Substitutions in a nanobody against a homing endonuclease associated repeat-containing protein

The target, a homing endonuclease associated repeat-containing protein from Eubacteriales: MENKTFQEGRSFNRKVIGRTKEALRALNVQFAQEHAEDSDDMLLEYVRQEAVRFGFTPNAGEIIGGAYISFRFGGWKHVIAAAGLPSPKRQRPITSRKIFQDEFERQTQLYARELRDQEAEEHPEKAGKP

The starting nanobody (VHH): QVQLQESGGGLEQPGGSLRLSCATSGVISNVVNMGWYRQAPGKQRELVATFGFEGAIKYADFVEGRFTISRDNAKNTVYLQMNGLRPEDTAVYYCHAKVYHRGSGGVVHYWGQGTQVTVSS

The predicted pose of the binder on its target:
Amino acid sequence: MENKTFQEGRSFNRKVIGRTKEALRALNVQFAQEHAEDSDDMLLEYVRQEAVRFGFTPNAGEIIGGAYISFRFGGWKHVIAAAGLPSPKRQRPITSRKIFQDEFERQTQLYARELRDQEAEEHPEKAGKP
Amino acid sequence: QVQLQESGGGLEQPGGSLRLSCATSGVISNVVNMGWYRQAPGKQRELVATFGFEGAIKYADFVEGRFTISRDNAKNTVYLQMNGLRPEDTAVYYCHAKVYHRGSGGVVHYWGQGTQVTVSS
């Protein structure tokens, strides 16, 4: 037996996941635009700093700009080797999902606000009532 | 090692249309950006439109929806469809690419020879 609130919660989360993936793609595109002229050494130093900040060697999807940097070096394994970092472990720390989780939370707030604004536009007589 | 060749320029009336093409020759891999710049007499070269990483498209503000960049990956060709032409669009239009060559330490810029677009009242 499914109730309407449970189905609405799953639909909301699917929308937020989709928006989060799009937002992260946009951040990676922005990184590529801003860092297109960066030297290989500058890009590798950025990866090293991110590895220090996380406390482990990241995968490309775990840092902003990883997709562009992977493209530049012909694959993430080449980035890791050139940066002098140890190979990423198969078991990923829970914190490896931080950029996705942070963006998911942001998109949750944004999407919830958009739905409230849409409701107010469709039912202006309800907008001022508790 | 990479060569860019523009074509499709010419003389047009205000409100008219032109389609520019940029063909590439040589080994093209790891293209970071590719697109169009223009230079009017006495002015600095300025971006018109570009494809960037993962196909992201950017237009200069002065384009105002009048131009459309597109590409044919099978032919290694980039196009600029120019509609609603104005006398202010008169310039030499250059194809441009930023290309990363593995082991180079950075990107290399390539420019075509340019194609003249003239819009006269």
């Amino acid at each position: 037996m499914e109730n309407k609130t449970f189905q609405e919660g799953r639909s909301f989360n699917r929308k937020v996941i989709g928006r989060t993936k799009e937002a992260l793609r946009a951040l990676n595109v922005q990184f590529a635009q801003e860092h297109a002229e960066d030297s290989d050494d500058m890009l590798l130093e950025y990866v090293r700093q991110e590895a220090v900040r996380f406390g482990f060697t990241p995968n490309a999807g775990e840092i902003i700009g990883g997709a562009y940097i992977s493209f530049r070096f012909g694959g993430w394994k080449h980035v890791i080797a050139a940066a002098g970092l140890p190979s990423p472990k198969r078991q990923r720390p829970i914190t490896s999902r931080k950029i996705f989780q942070d963006e998911f939370e942001r998109q949750t707030q944004l999407y919830a606000r958009e739905l409230r604004d849409q409701e107010a536009e469709e039912h202006p007589e309800k907008a001022g009532k508790p | 090692q990479v060569q860019l060749q523009e074509s499709g320029g010419g003389l047009e009336q205000p409100g008219g249309s032109l389609r520019l093409s940029c063909a590439t020759s040589g080994v093209i891999s790891n293209v970071v950006n590719m697109g169009w710049y223009r230079q009017a007499p006495g002015k600095q070269r300025e971006l018109v439109a570009t494809f960037g990483f993962e196909g992201a498209i950017k237009y200069a503000d002065f384009v105002e929806g009048r131009f459309t960049i597109s590409r044919d990956n099978a032919k290694n060709t980039v196009y600029l469809q120019m509609n609603g032409l104005r006398p202010e669009d008169t310039a030499v239009y250059y194809c441009h690419a930023k290309v990363y060559h593995r082991g180079s330490g950075g990107v290399v810029h390539y420019w075509g020879q340019g194609t003249q677009v003239t819009v006269s009242s």

Residues were numbered sequentially along each chain, not by an antibody scheme. All structures were predicted, and every binding outcome was computed from them rather than measured.

The site combined a largely hydrophobic helical surface (target V29, A32, A67, Y68 and F71) with basic R25 and R72 and an acidic loop carrying E37 and D40. Initially, binder N30 and V32 in CDR1 and F53 and A56 in CDR2 covered the helical surface, while binder E54 paired with target R25. CDR3 met target E37 through K98, V107 and H109, and target D40 through Y100 and G105. Each step modified the best design so far, termed the baseline.

In step 1, binding was evaluated for E54D with Y100W, which were predicted to hurt it severely. Binder E54 had formed a salt bridge and a backbone hydrogen bond with target R25, while binder Y100 had hydrogen-bonded to target D40 and rested against D40 and R72. Aspartate shortens the acid's reach and tryptophan adds bulk, but the variant could not be placed reliably and neither substitution could be singled out.

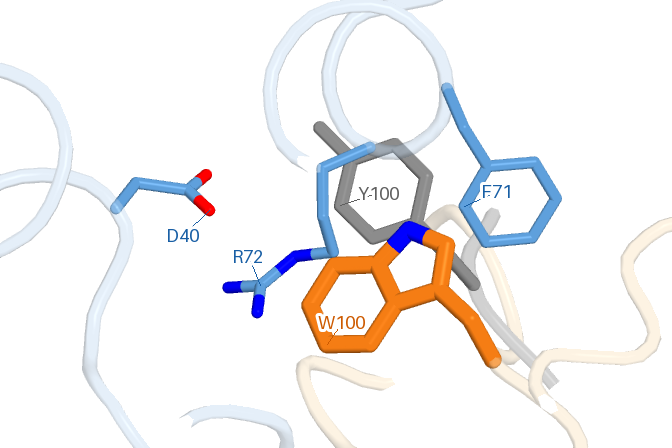
Binder Y100W beside target D40, F71 and R72, with the old side chain gray, the new one orange and target residues blue. Only one of the repeated predictions is pictured each time, with dashes for its possible hydrogen bonds; the text follows the consensus of the predictions, so the two can differ.

In step 2, N30F underperformed the baseline in predicted binding. The phenylalanine lay against target F71, as the asparagine had, while binder V107 lost its packing with target E37. An aromatic ring at this CDR1 position thus found no new partner, and it was not retained.

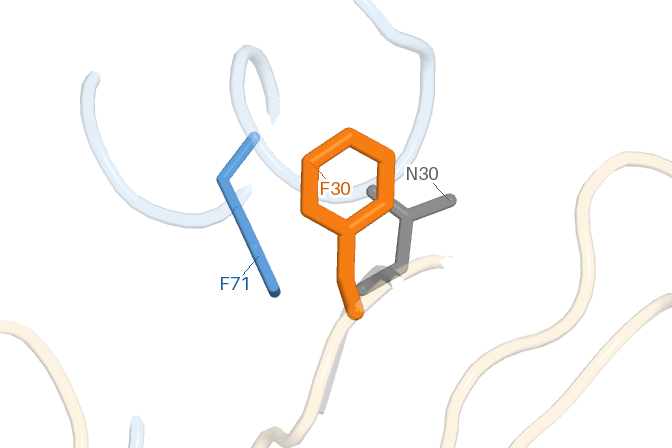
Binder N30F beside target F71.

After V31G, R102I and G105F in step 3, the modelled interface was plausibly far less stable. Binder V31 had only grazed target F71, and binder R102 target F73 and G74, whereas binder G105 had hydrogen-bonded through its backbone to target D40. No dependable complex emerged. A bulky ring beside the acidic loop or a looser CDR1 might have contributed.

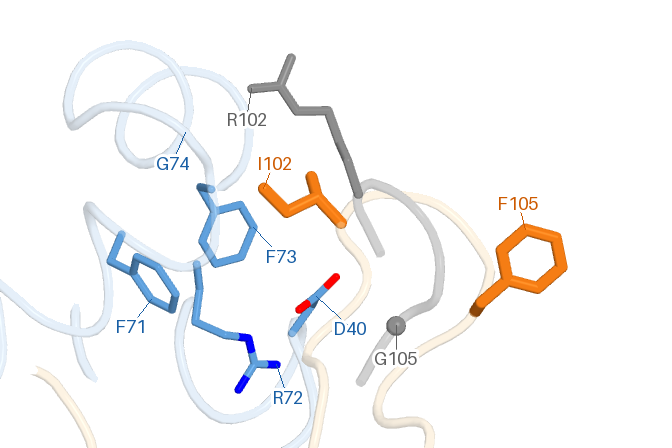
Binder R102I and G105F laid onto the baseline pose, with target D40, F71, R72, F73 and G74.

Under the Y100F variant of step 4, interaction with the target was predicted to be essentially unaffected. Removing the hydroxyl ended the hydrogen bond to target D40, and the ring now packed against target F71 and R72. That bond therefore seemed dispensable, or its loss was offset by the new packing. The baseline kept Y100.

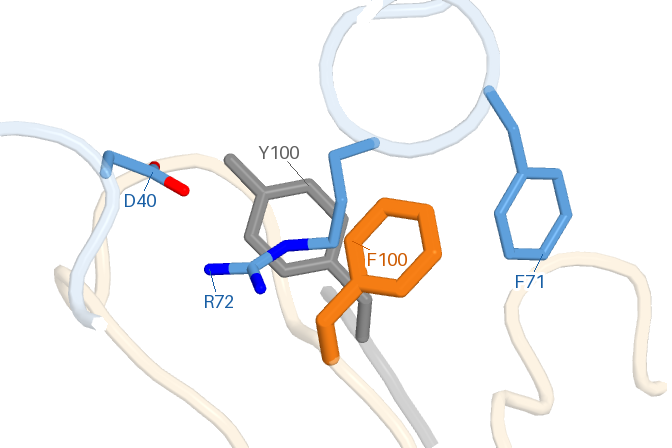
Binder Y100F beside target D40, F71 and R72.

For A56P in step 5, binding was expected to fall. The alanine had made a small hydrophobic contact with target V29, and the variant's placement was uncertain. Proline restricts the backbone and lacks an amide hydrogen, so it may have distorted CDR2.

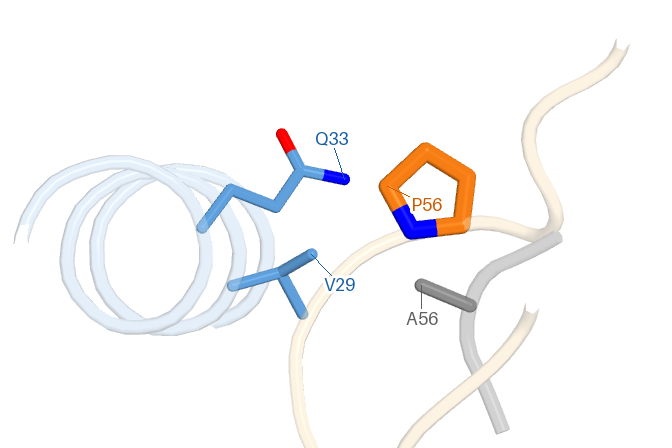
Binder A56P laid onto the baseline pose, with target V29 and Q33.

Step 6 evaluated N30R, V99I and V108T, which together helped predicted binding and became the baseline. Binder R30 kept the contact with target F71, added a hydrogen bond to its backbone and reached target R72, as a long side chain tipped with hydrogen-bond donors can. Binder positions 99 and 108 in CDR3 had no persistent target contact before or after, and binder A56 eased away from target V29. The contacts pointed toward R30, although indirect effects of the other substitutions could not be excluded.

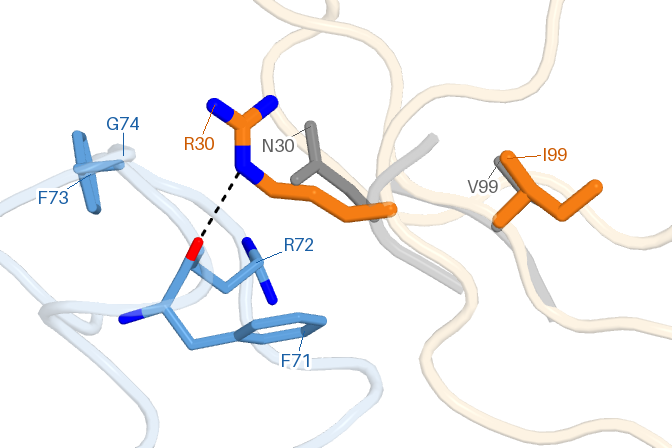
Binder N30R and V99I, with the old binder laid onto the new pose, near target F71, R72, F73 and G74.

In step 7, the pair R30Q and H109Y underperformed this baseline in the prediction. Binder Q30 still touched target F71 but lost both the bond to its backbone and the contact with R72. Binder Y109 preserved the histidine's hydrogen bond and packing with target E37, and binder A56 regained target V29. The shorter reach of glutamine was a likely explanation, though it was not tested alone.

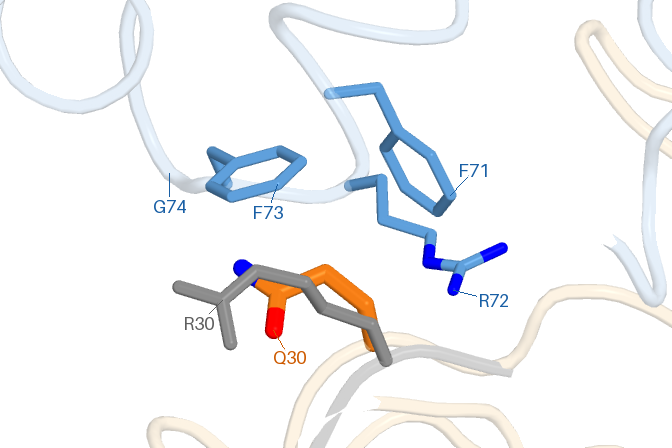
Binder R30Q beside target F71, R72, F73 and G74.

The computed interface after A56R, Y59I and Y100T in step 8 was plausibly much less stable. Binder A56 had been in marginal contact with target V29, binder Y59 had no consistent partner, and binder Y100 had engaged target D40 and R72. A long, charged residue might fit poorly beside the target's valine, but without a trustworthy structure the cause remained open.

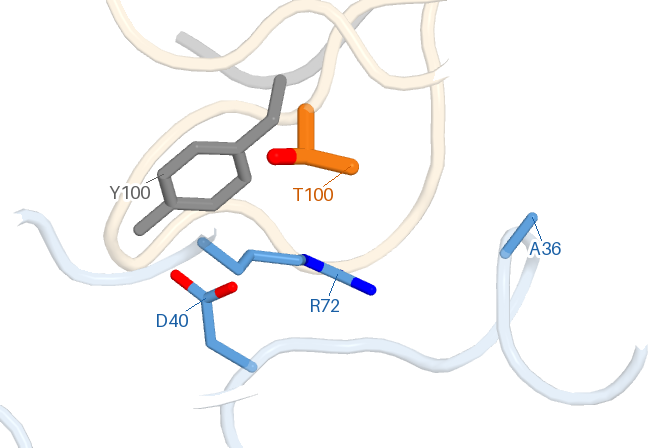
Binder Y100T beside target A36, D40 and R72.

With G105N in step 9, the predicted interaction was about the same. The main-chain hydrogen bond to target D40 survived, and the asparagine bonded to the backbone of target D40 and D41. This part of CDR3 apparently accommodated a small polar side chain without profiting from it, and G105 was kept.

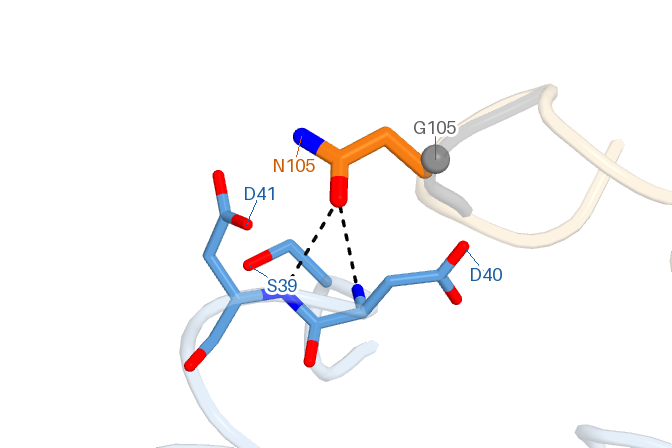
Binder G105N beside target S39, D40 and D41.

For R30K, F53Y and Y100R in step 10, binding was expected to fall sharply. No reliable arrangement was found for the complex. Binder F53 had nestled among target A32, A67, Y68 and F71, where an added hydroxyl could be costly to bury. Lysine at binder position 30 might not reproduce arginine's bond to target F71, and arginine at 100 would bring positive charge near target R72. Any of these could have contributed.

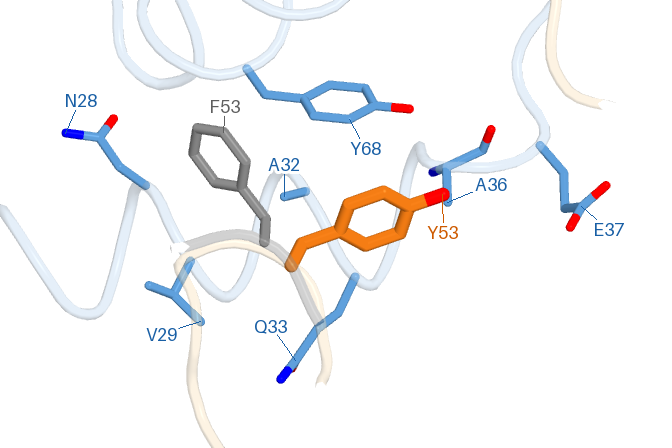
Binder F53Y laid onto the baseline pose, with target residues including V29, A32, Q33 and Y68.

Step 11 assessed Y100H, G105Y and G106L, which greatly hurt predicted binding. Binder Y100 and G105 had both hydrogen-bonded to target D40, and binder G106 had brushed target D40 and R72. Replacing adjacent glycines with large residues may have crowded or reshaped CDR3, but the variant's position was unresolved and the histidine's share unknown.

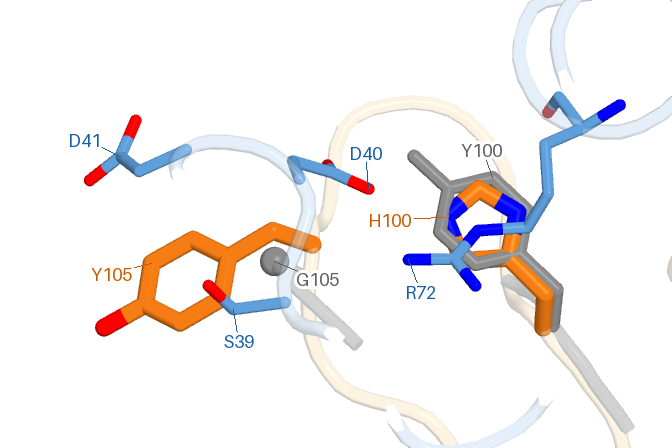
Binder Y100H and G105Y laid onto the baseline pose, with target S39, D40, D41 and R72.

In step 12, K98L outperformed the baseline in predicted binding and was carried forward. The lysine had formed a salt bridge with target E37. Leucine gave this up but still packed against E37 and added target A36, while binder A56 again met target V29. This single substitution suggested that nonpolar packing at the start of the target loop was worth more than the ion pair, whose benefit can be cancelled by the cost of shedding water.

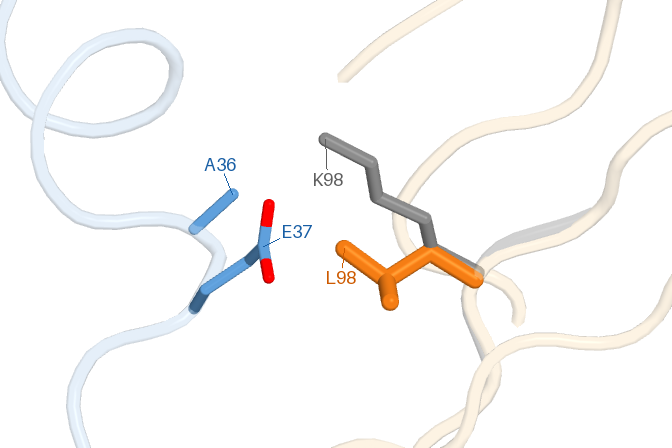
Binder K98L beside target A36 and E37.

After F53I and E54Y in step 13, the modelled interface was plausibly less stable. Binder I53 retained target A32, Y68 and F71 but lost A67. Binder Y54 kept the backbone hydrogen bond to target R25 and traded the salt bridge for packing against target V29 and A67 and hydrogen bonds to the backbone of A67 and Y68. Binder V32 also lost a contact with target A36. The new contacts apparently did not compensate for what was removed, although the two substitutions were not separated.

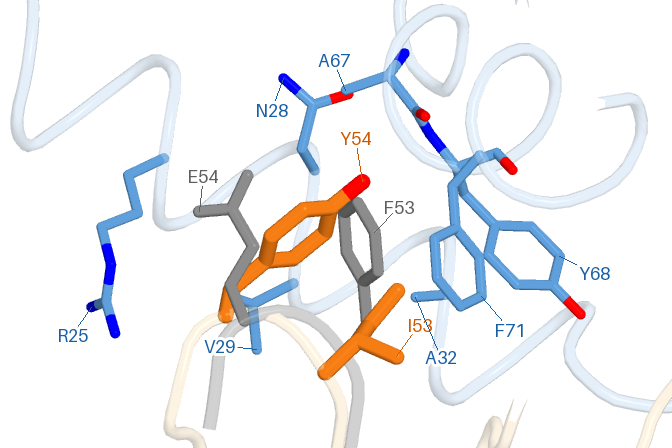
Binder F53I and E54Y with target residues including R25, V29, A32, A67, Y68 and F71.

Under F53L, L98P and G105N in step 14, interaction was predicted to be strongly disfavoured. The variant had no well-defined placement. Because G105N alone had been neutral on an earlier baseline, suspicion fell on the other two. Leucine might fill the helical surface less fully than binder F53, and proline might disturb the base of CDR3, where L98 had covered target A36 and E37.

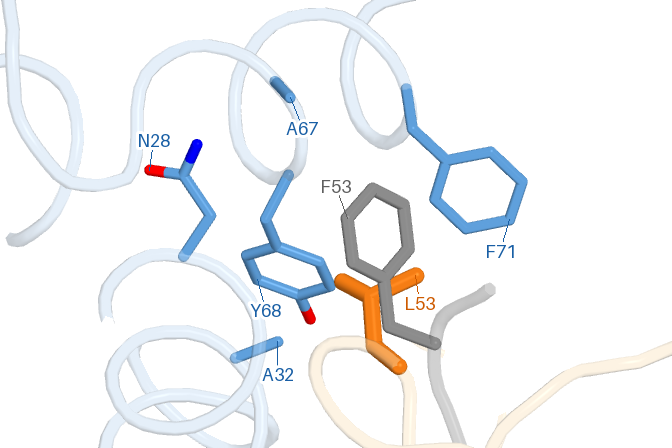
Binder F53L laid onto the baseline pose, with target N28, A32, A67, Y68 and F71.

For Y100S with V107T in step 15, binding was expected to rise, and both entered the baseline. Binder S100 lost the tyrosine's hydrogen bond and packing with target D40 and only skimmed target R72. Binder V107 had packed against target E37 and R72, whereas threonine made only glancing contact with these and A36. The contacts did not explain the gain. Small polar residues may simply have suited these charged surroundings.

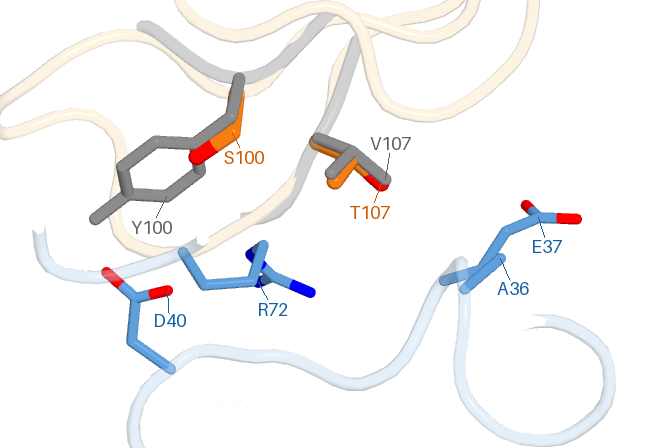
Binder V107T and Y100S beside target A36, E37, D40 and R72.

In step 16, binding was evaluated for T107R, which was predicted to hurt it severely. In place of threonine's light contacts, arginine formed a salt bridge with target E37, bonded to the backbone of A36 and E37, and packed against E37 and the like-charged R72. Binder S100, R102 and G106 gained hydrogen bonds to target R72, H78 and D40, respectively. However, binder R30 lost its bond to target F71 and its packing with R72, and binder L98 lost target E37. Charge repulsion and the loss of these contacts probably outweighed the additions.

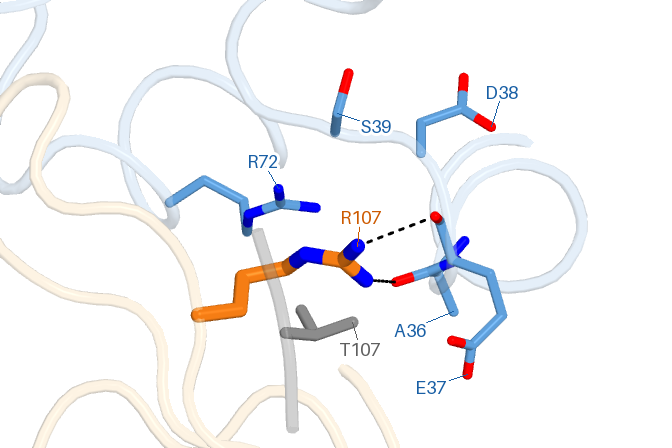
Binder T107R beside target A36, E37, D38, S39 and R72.

The best design was that of step 15, carrying N30R, K98L, V99I, Y100S, V107T and V108T. Its interface was modelled with confidence, and its predicted binding was far better than that of the starting nanobody.

Its sequence: QVQLQESGGGLEQPGGSLRLSCATSGVISRVVNMGWYRQAPGKQRELVATFGFEGAIKYADFVEGRFTISRDNAKNTVYLQMNGLRPEDTAVYYCHALISHRGSGGTTHYWGQGTQVTVSS

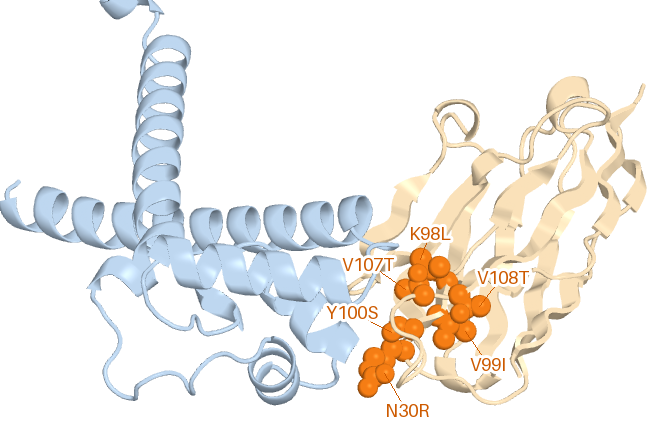
The whole final complex, with the target pale blue, the binder pale orange and side chains differing from the start as orange spheres.

Overall, the predictions favoured hydrophobic cover for the target helices, with binder F53 against target A32, A67, Y68 and F71, binder V32 against target A36 and Y68, and a small A56 against target V29. They also favoured a design with arginine at binder position 30, reaching target R72 and the F71 backbone. Along the acidic loop, the preferred arrangement had nonpolar binder L98 on target A36 and E37, binder H109 hydrogen-bonded to E37, and a main-chain bond to target D40 from binder G105, where asparagine was tolerated. Small polar residues at binder positions 100 and 107 were favoured as a pair. Binder E54 remained, although its salt bridge was not among the final contacts.

The predictions disfavoured phenylalanine at binder position 30, proline at 56 and arginine at 107, as well as every combination that replaced F53 or put an aromatic ring at 105. Extra hydrogen bonds and salt bridges were, by themselves, a poor guide to predicted binding at this site.